# Fitting a helical minibinder to a hemerythrin-like domain

A site that mixes oily and charged side chains poses a double problem: a binder must cover the hydrocarbon without leaving gaps, while giving polar groups either a partner or access to water. Here that site lay on a hemerythrin-like domain-containing protein from unclassified Spirochaetota. All structures and binding effects below were computational predictions, with no experimental measurement behind them.

Target sequence: MPFVEWKDELSVGVQSIDAQHKNLLGIINELHDAMQHGKGKDALFSVFEKMSQYADEHFTYEEKILTDHNYPLLAGQKAQHEEFTRKAEEFKEGFDSGRALISVSVLDFLRDWWVSHIAQSDKKYASFLEGKDVK

Starting binder: SMSRKEKLRKLSSKVREFLDSDDGEEKLLREIIDYIEENFGPEMKEFLILAVLAIAAAKAIIDQ

This is the structural model for those sequences.
Amino acid sequence: MPFVEWKDELSVGVQSIDAQHKNLLGIINELHDAMQHGKGKDALFSVFEKMSQYADEHFTYEEKILTDHNYPLLAGQKAQHEEFTRKAEEFKEGFDSGRALISVSVLDFLRDWWVSHIAQSDKKYASFLEGKDVK
Amino acid sequence: SMSRKEKLRKLSSKVREFLDSDDGEEKLLREIIDYIEENFGPEMKEFLILAVLAIAAAKAIIDQ
């Protein structure tokens, strides 16, 4: 059973965006598999390269949409950013102290971040994409 | 200034160096996170930091 599964309720109704989200889900599952099977540094680098490619594609697309439609950041995004910053600092401090909290907890947080990101995508895109189809 | 592709290529090089390291891993990881914070916008920065932390966690498990 994969670490995280696509469910149709995660769809934002746009095939290209859903494909990007499914791709990231596959990358997260690949990382989980690498950890479980003790795969080496080349496999980890390959996973990072896929994450980097996803980031370039997805956030370039989001930046264009937000810029083209002059869409302001949502207030909820600020709160999520602050929570992310606090948690990321906690992970960094654990690593720096040699008490690596580097366990499934970081992977759980990546999965939770991903689910939250998809939920925010619904809020960012729904009216733009429906209006784009009508306009 | 550097393009996003160029910034990501340099990030990948830093991540490769971190993965190949046997010593000084904590310093290298901090340098990577500082680089991300200096070079990318808010949402992309959050994703990239999380990605790097997840890779670091995986490396620590494998190295044991």
């Amino acid at each position: 059973m994969p670490f995280v599964e696509w469910k149709d309720e995660l769809s934002v109704g746009v095939q290209s965006i859903d494909a990007q989200h499914k791709n990231l889900l596959g990358i997260i599952n690949e990382l989980h598999d690498a950890m479980q099977h003790g795969k080496g540094k080349d496999a980890l680098f390959s996973v990072f390269e896929k994450m980097s490619q996803y980031a370039d594609e997805h956030f370039t697309y989001e930046e264009k949409i937000l810029t083209d439609h002059n869409y302001p950041l949502l207030a909820g995004q600020k709160a999520q950013h602050e929570e992310f910053t606090r948690k990321a600092e906690e992970f960094k401090e654990g690593f720096d102290s040699g008490r690596a909290l580097i366990s499934v907890s970081v992977l759980d947080f990546l999965r939770d971040w991903w689910v939250s990101h998809i939920a925010q995508s619904d809020k960012k895109y729904a009216s733009f994409l429906e209006g784009k189809d009508v306009k | 200034s550097m393009s996003r592709k160029e910034k990501l290529r340099k990030l990948s090089s830093k991540v490769r160096e971190f993965l190949d390291s046997d010593d000084g891993e904590e310093k290298l990881l901090r340098e990577i996170i500082d680089y991300i914070e200096e070079n990318f916008g808010p949402e992309m920065k959050e994703f990239l930091i999380l990605a790097v932390l997840a890779i670091a966690a995986a490396k620590a498990i494998i190295d044991q």

The binder had 64 residues and three helices. Helix 3 ran along the target's aromatic and aliphatic side chains, while helices 1 and 2 added hydrophobic contacts and salt bridges. In each round, a script applied three binder mutations together to the current lead, the best design so far.

## Round 1: S12->N, R16->H, L53->M

S12->N, R16->H and L53->M were predicted to be tolerated, and the starting design remained the lead. In helix 1, N12 hydrogen-bonded to target S52 instead of E49, and H16 gave up the salt bridge to target D42. In helix 3, flexible M53 kept target A88 and F91 and also reached K87 and V106, to no net benefit.

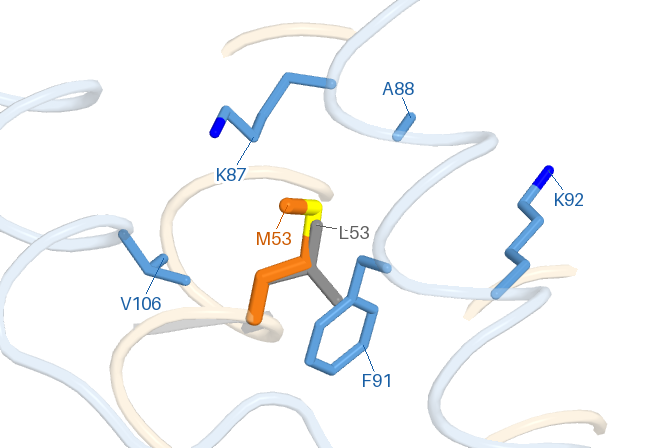
L53->M near target K87, A88, F91 and V106, with the old side chain gray, the new one orange and target residues blue. In every panel, a dashed line is a polar contact in that particular model; the description keeps to bonds found in a majority of the models.

## Round 2: G24->N, I33->L, E43->K

With G24->N, I33->L and E43->K, predicted affinity held level, so none was kept. Loop position 24 had no lasting target contact, and L33 still leaned on target K92. Reversing the charge at 43 removed an approach to like-charged target E62, but also bonds to target Q77 and K124; these effects may have cancelled.

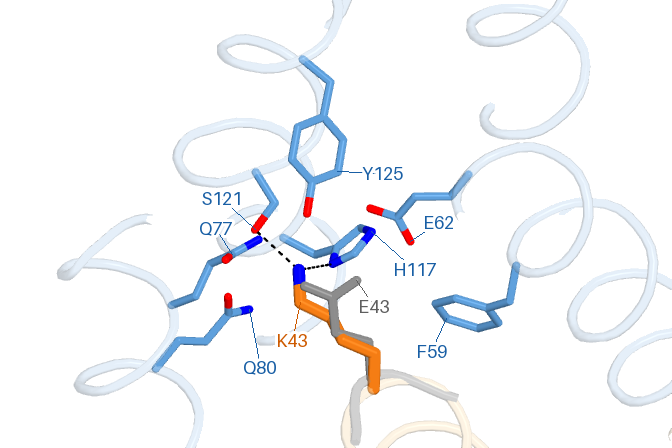
E43->K among target F59, E62, Q77 and H117.

## Round 3: E26->P, G41->P, E43->D

The modelled interface improved with E26->P, G41->P and E43->D, and all three entered the current lead. Shorter D43 lost target Q77 and K124 but lay against H117 as well as F59. P26 largely withdrew from target F95 and D96, while loop residue P41 made no stable contact. Proline restricts the backbone and may have steadied the fold, though no mutation was isolated.

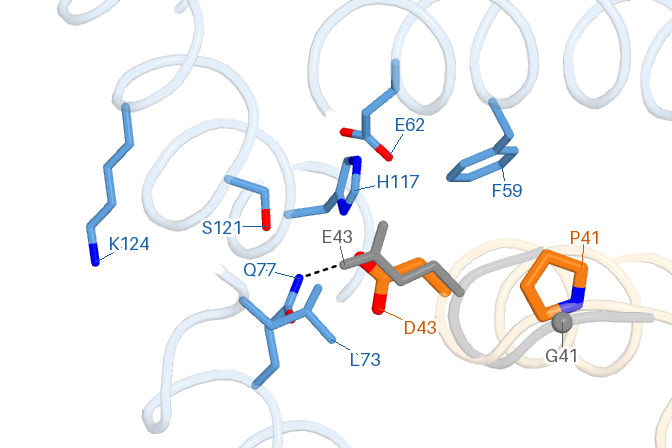
E43->D and G41->P, with target F59, E62, Q77, H117 and K124.

## Round 4: R4->K, R30->K, F47->R

The variant carrying R4->K, R30->K and F47->R scored below the current lead and was dropped. Binder F47 had nestled among target L24, M51, Y54, A55, F59, L110 and W113. Arginine left most of these and hydrogen-bonded to target H58 and H117, probably a poor exchange for a buried ring. K4 switched its salt bridge from target E63 to D56, and K30 had no steady partner.

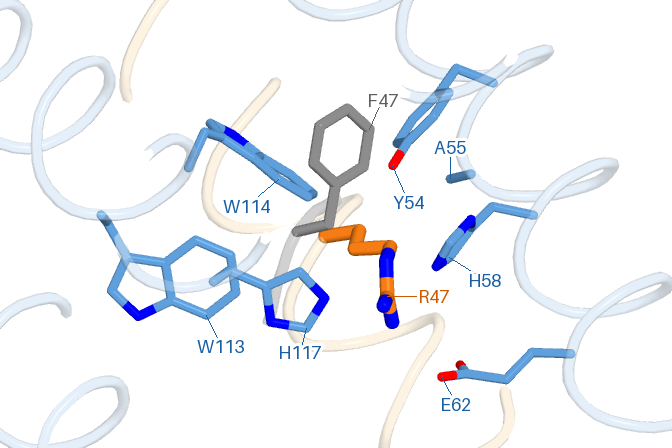
F47->R amid target Y54, A55, H58, W113 and H117.

## Round 5: R4->L, I55->A, A58->M

Predicted affinity fell sharply with R4->L, I55->A and A58->M, which were discarded. Leucine could not reproduce arginine's bonds to target T60 and E63. Trimming binder I55 removed its packing against target L31, V47 and F48. The bulkier M58 added target L31 and A34, but apparently did not compensate.

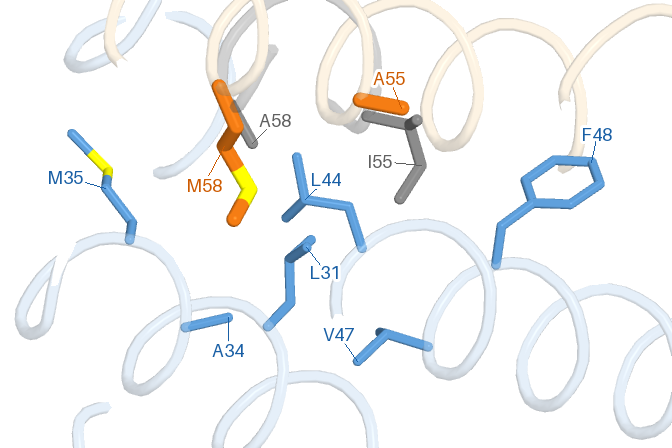
A58->M and I55->A beside target L31, A34, M35, L44, V47 and F48.

## Round 6: L11->F, L53->V, D63->S

L11->F, L53->V and D63->S were computed to be unfavorable and were not retained. F11 still met target F48, and position 63 had little contact to lose. V53 kept target F91 but lost F95. Since methionine had been tolerated there, valine may have been too short, or its beta-branching ill-suited to the helix.

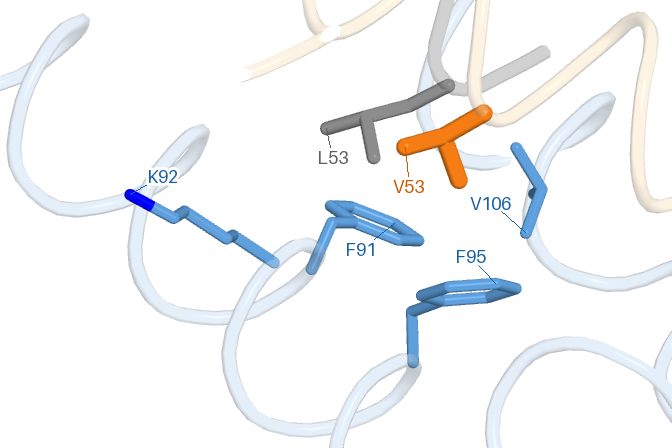
L53->V facing target F91, K92, F95 and V106.

## Round 7: L8->I, L19->G, D20->L

L8->I, L19->G and D20->L scored level with the current lead, which stayed in place. I8 remained against target D56. Glycine surrendered L19's packing on target L44 and F45, but its backbone hydrogen-bonded to target K41. Next door, L20 picked up target F45, perhaps replacing the missing hydrocarbon.

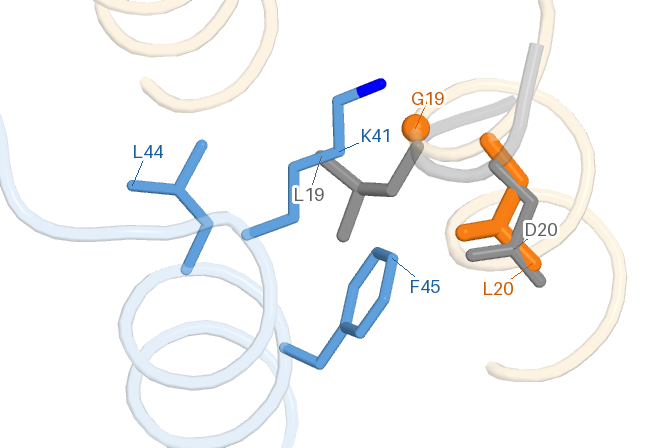
L19->G and D20->L near target K41, L44 and F45.

## Round 8: R16->Q, V52->W, I55->F

R16->Q, V52->W and I55->F were predicted to be severely damaging and were rejected. The variant could not be placed reliably on the target, so its contacts were unknown. Binder V52 and I55 had both rested on target F48, and two large rings there plausibly overcrowded the site.

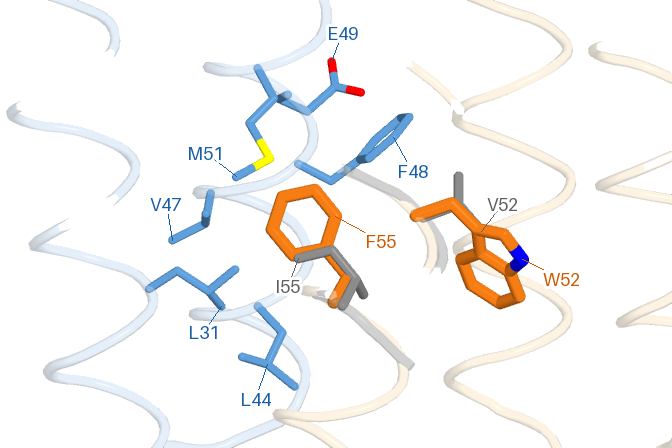
I55->F and V52->W, with the variant laid onto the earlier design's pose near target L31, V47, F48 and M51.

## Round 9: M44->G, A54->V, I62->Y

The modelled interface deteriorated greatly under M44->G, A54->V and I62->Y, leaving the lead unchanged. Glycine, a poor helix former, lost M44's packing on target A55 and scarcely reached F59. V54 pressed more closely on target L31, V106, L107 and L110, while Y62 lost target G38 and L44. Either a gap or crowding could have been responsible.

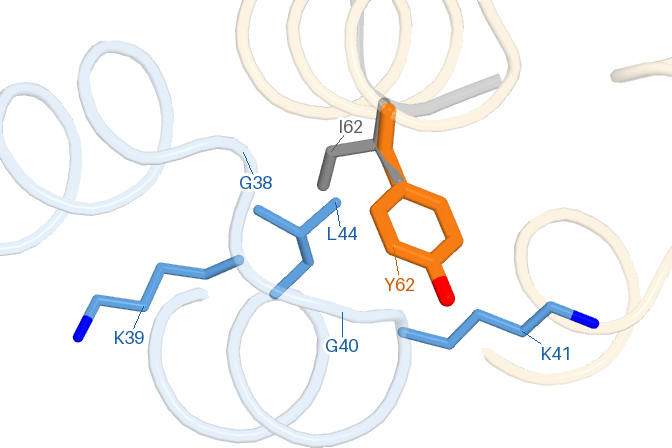
I62->Y beside target G38, K39, G40 and L44.

## Round 10: R4->W, L19->Q, I49->V

R4->W, L19->Q and I49->V scored far below the current lead and were set aside. W4 lay against target F59, T60 and E63 without arginine's polar bonds. Q19 lost target L44, and the smaller V49 only grazed target F84. Because glycine at 19 had been tolerated alongside L20, positions 4 and 49 were the stronger suspects.

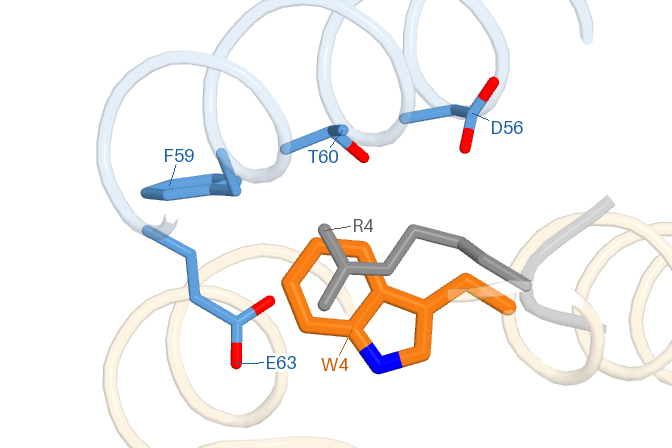
R4->W near target D56, F59, T60 and E63.

## Round 11: D43->Q, F47->Y, I55->P

D43->Q, F47->Y and I55->P were computed to be highly unfavorable, and none was adopted. No trustworthy binding geometry emerged. Proline lacks the backbone NH that a helix needs and probably disrupted helix 3, while tyrosine may have pushed a hydroxyl into F47's oily surroundings.

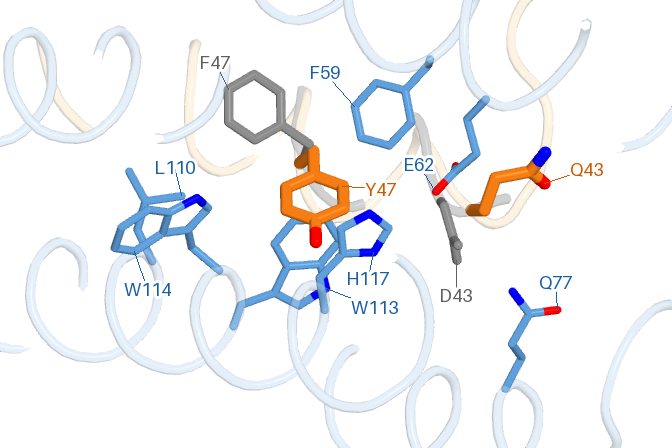
F47->Y and D43->Q, with the variant laid onto the earlier design's pose near target F59, E62, L110 and W113.

## Round 12: L8->I, I33->V, L48->S

With L8->I, I33->V and L48->S, predicted affinity decreased steeply, and the lead stood. The contacts explained little: I8 and V33 kept target D56 and K92, and binder L48 had only brushed target A55. As I8 had been tolerated earlier, shrinking residues 33 and 48 may have loosened the binder's own core.

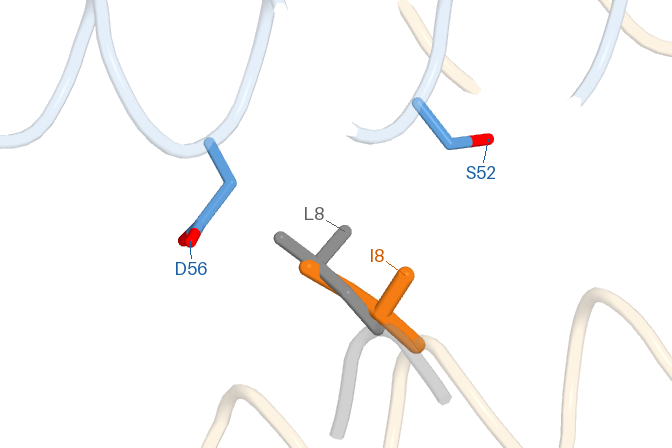
L8->I next to target S52 and D56.

## Round 13: K5->R, K27->E, E38->R

K5->R, K27->E and E38->R left predicted affinity essentially unchanged and were not carried forward. R5 lost lysine's salt bridge to target D56, suggesting that this pair was dispensable. Both charge reversals in helix 2 fell at positions without persistent target contacts.

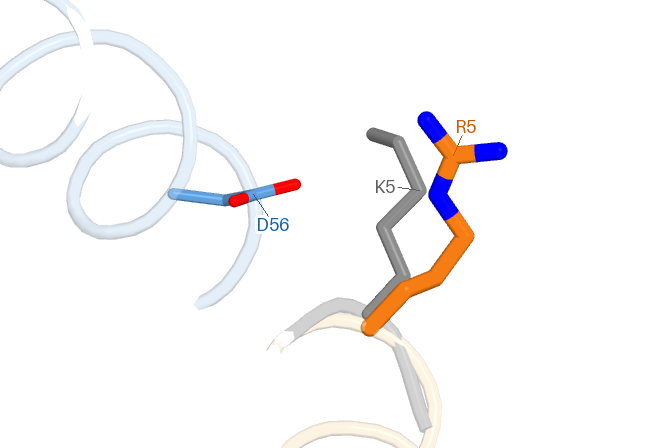
K5->R alongside target D56.

## Round 14: A56->Q, I61->L, I62->A

A56->Q, I61->L and I62->A were computed to be neutral, so the lead was kept. Q56 touched target L101 in place of F95, and L61 preserved contact with target M35 and S103. A62 retained only target G38, implying that this end of helix 3 did not need a large side chain.

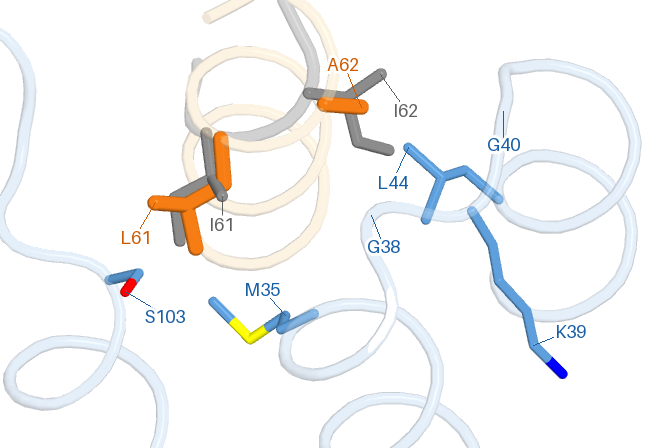
I62->A and I61->L near target M35, G38, K39, L44 and S103.

## Round 15: V15->E, I55->Q, A57->M

V15->E, I55->Q and A57->M scored far below the current lead and were abandoned. The complex was too uncertain for contacts to be read. Binder V15 and I55 had both covered target F48, where polar groups would probably shed water without finding partners. M57 may also have been too large beside target F95 and S103.

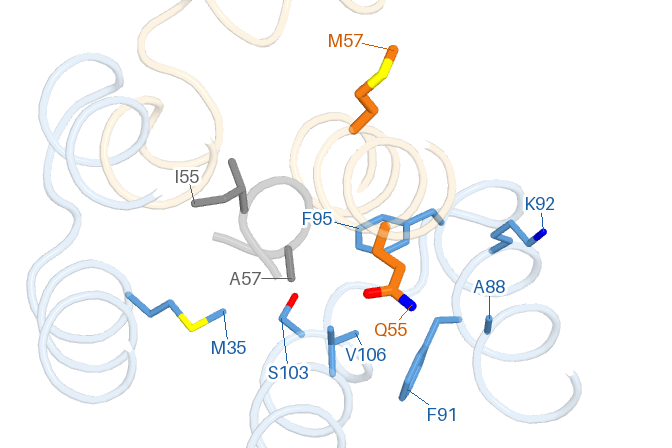
I55->Q and A57->M, with the variant laid onto the earlier design's pose near target M35, F91, F95 and S103.

## Round 16: D22->E, R30->S, I61->E

D22->E, R30->S and I61->E were predicted to be advantageous, and this variant became the current lead. R30 had sat near the equally positive target K92, whereas S30 hydrogen-bonded to it. E61 gave up target M35 but hydrogen-bonded to both the backbone and side chain of target S103. Loop residue E22 made no lasting contact. Relieved repulsion and new hydrogen bonds could both have contributed.

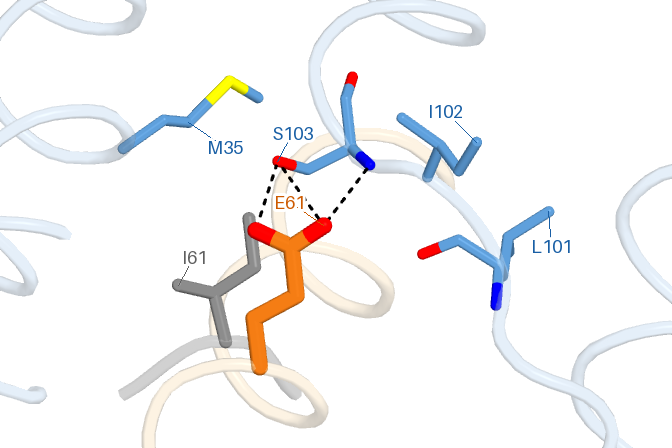
I61->E near target M35, L101, I102 and S103.

## Round 17: V15->I, R16->K, V52->I

The modelled interface was about as good with V15->I, R16->K and V52->I, and the lead did not change. I15 stayed on target F48, although I52 only skimmed it. K16 kept target F45 but lost the salt bridge to D42, as histidine had done.

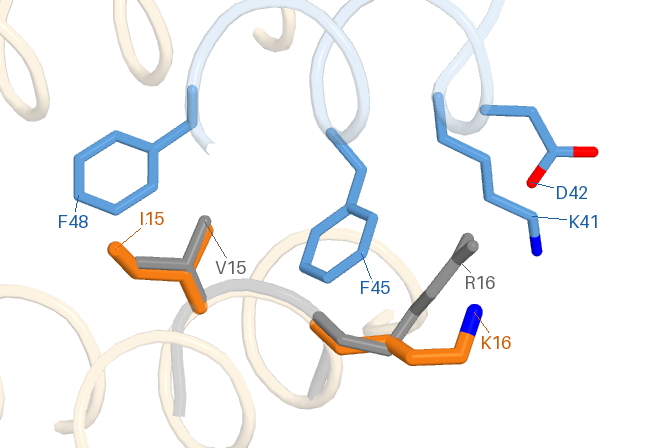
R16->K and V15->I beside target K41, D42, F45 and F48.

## The final design

The round 16 design was the best overall, scoring far above the start with a confidently predicted interface. It carried D22->E, E26->P, R30->S, G41->P, E43->D and I61->E.

Final binder: SMSRKEKLRKLSSKVREFLDSEDGEPKLLSEIIDYIEENFPPDMKEFLILAVLAIAAAKAEIDQ

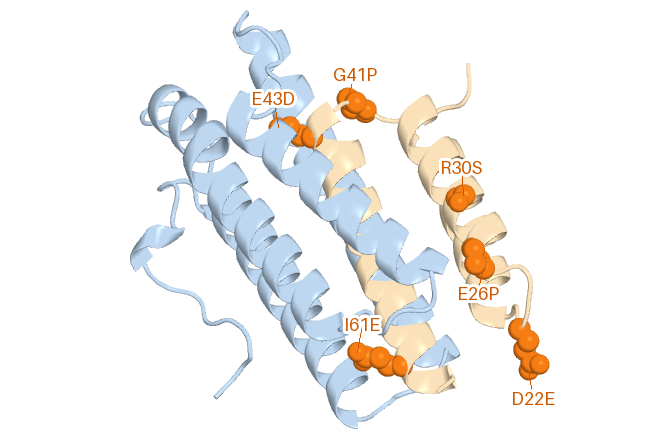
The whole final complex, with the target pale blue, the binder pale orange and side chains that differ from the start as orange spheres.

## What this target wants from a binder

The predictions favored a well-fitted hydrophobic face on helix 3. Binder F47 supplied a nonpolar ring near target Y54, F59 and W113, and I55 a medium-sized aliphatic group against target L31, L44 and F48. Every variant altering either scored lower, though always with other mutations present. M44, I49 and leucine or methionine at 53 extended this face, as did the untested L50. Valine or isoleucine suited positions 15 and 52, near target F48.

Around that face, the predictions favored selected polar partners: R4 for target T60 and E63, S30 for target K92, and E61 for target S103. D43 and prolines at 26 and 41 were favorable as a group, while the salt bridges from binder K5 and R16 appeared optional.

The models argued against polar groups or bulky rings over target F48, shrinking the central hydrophobic side chains, and placing glycine or proline within helix 3.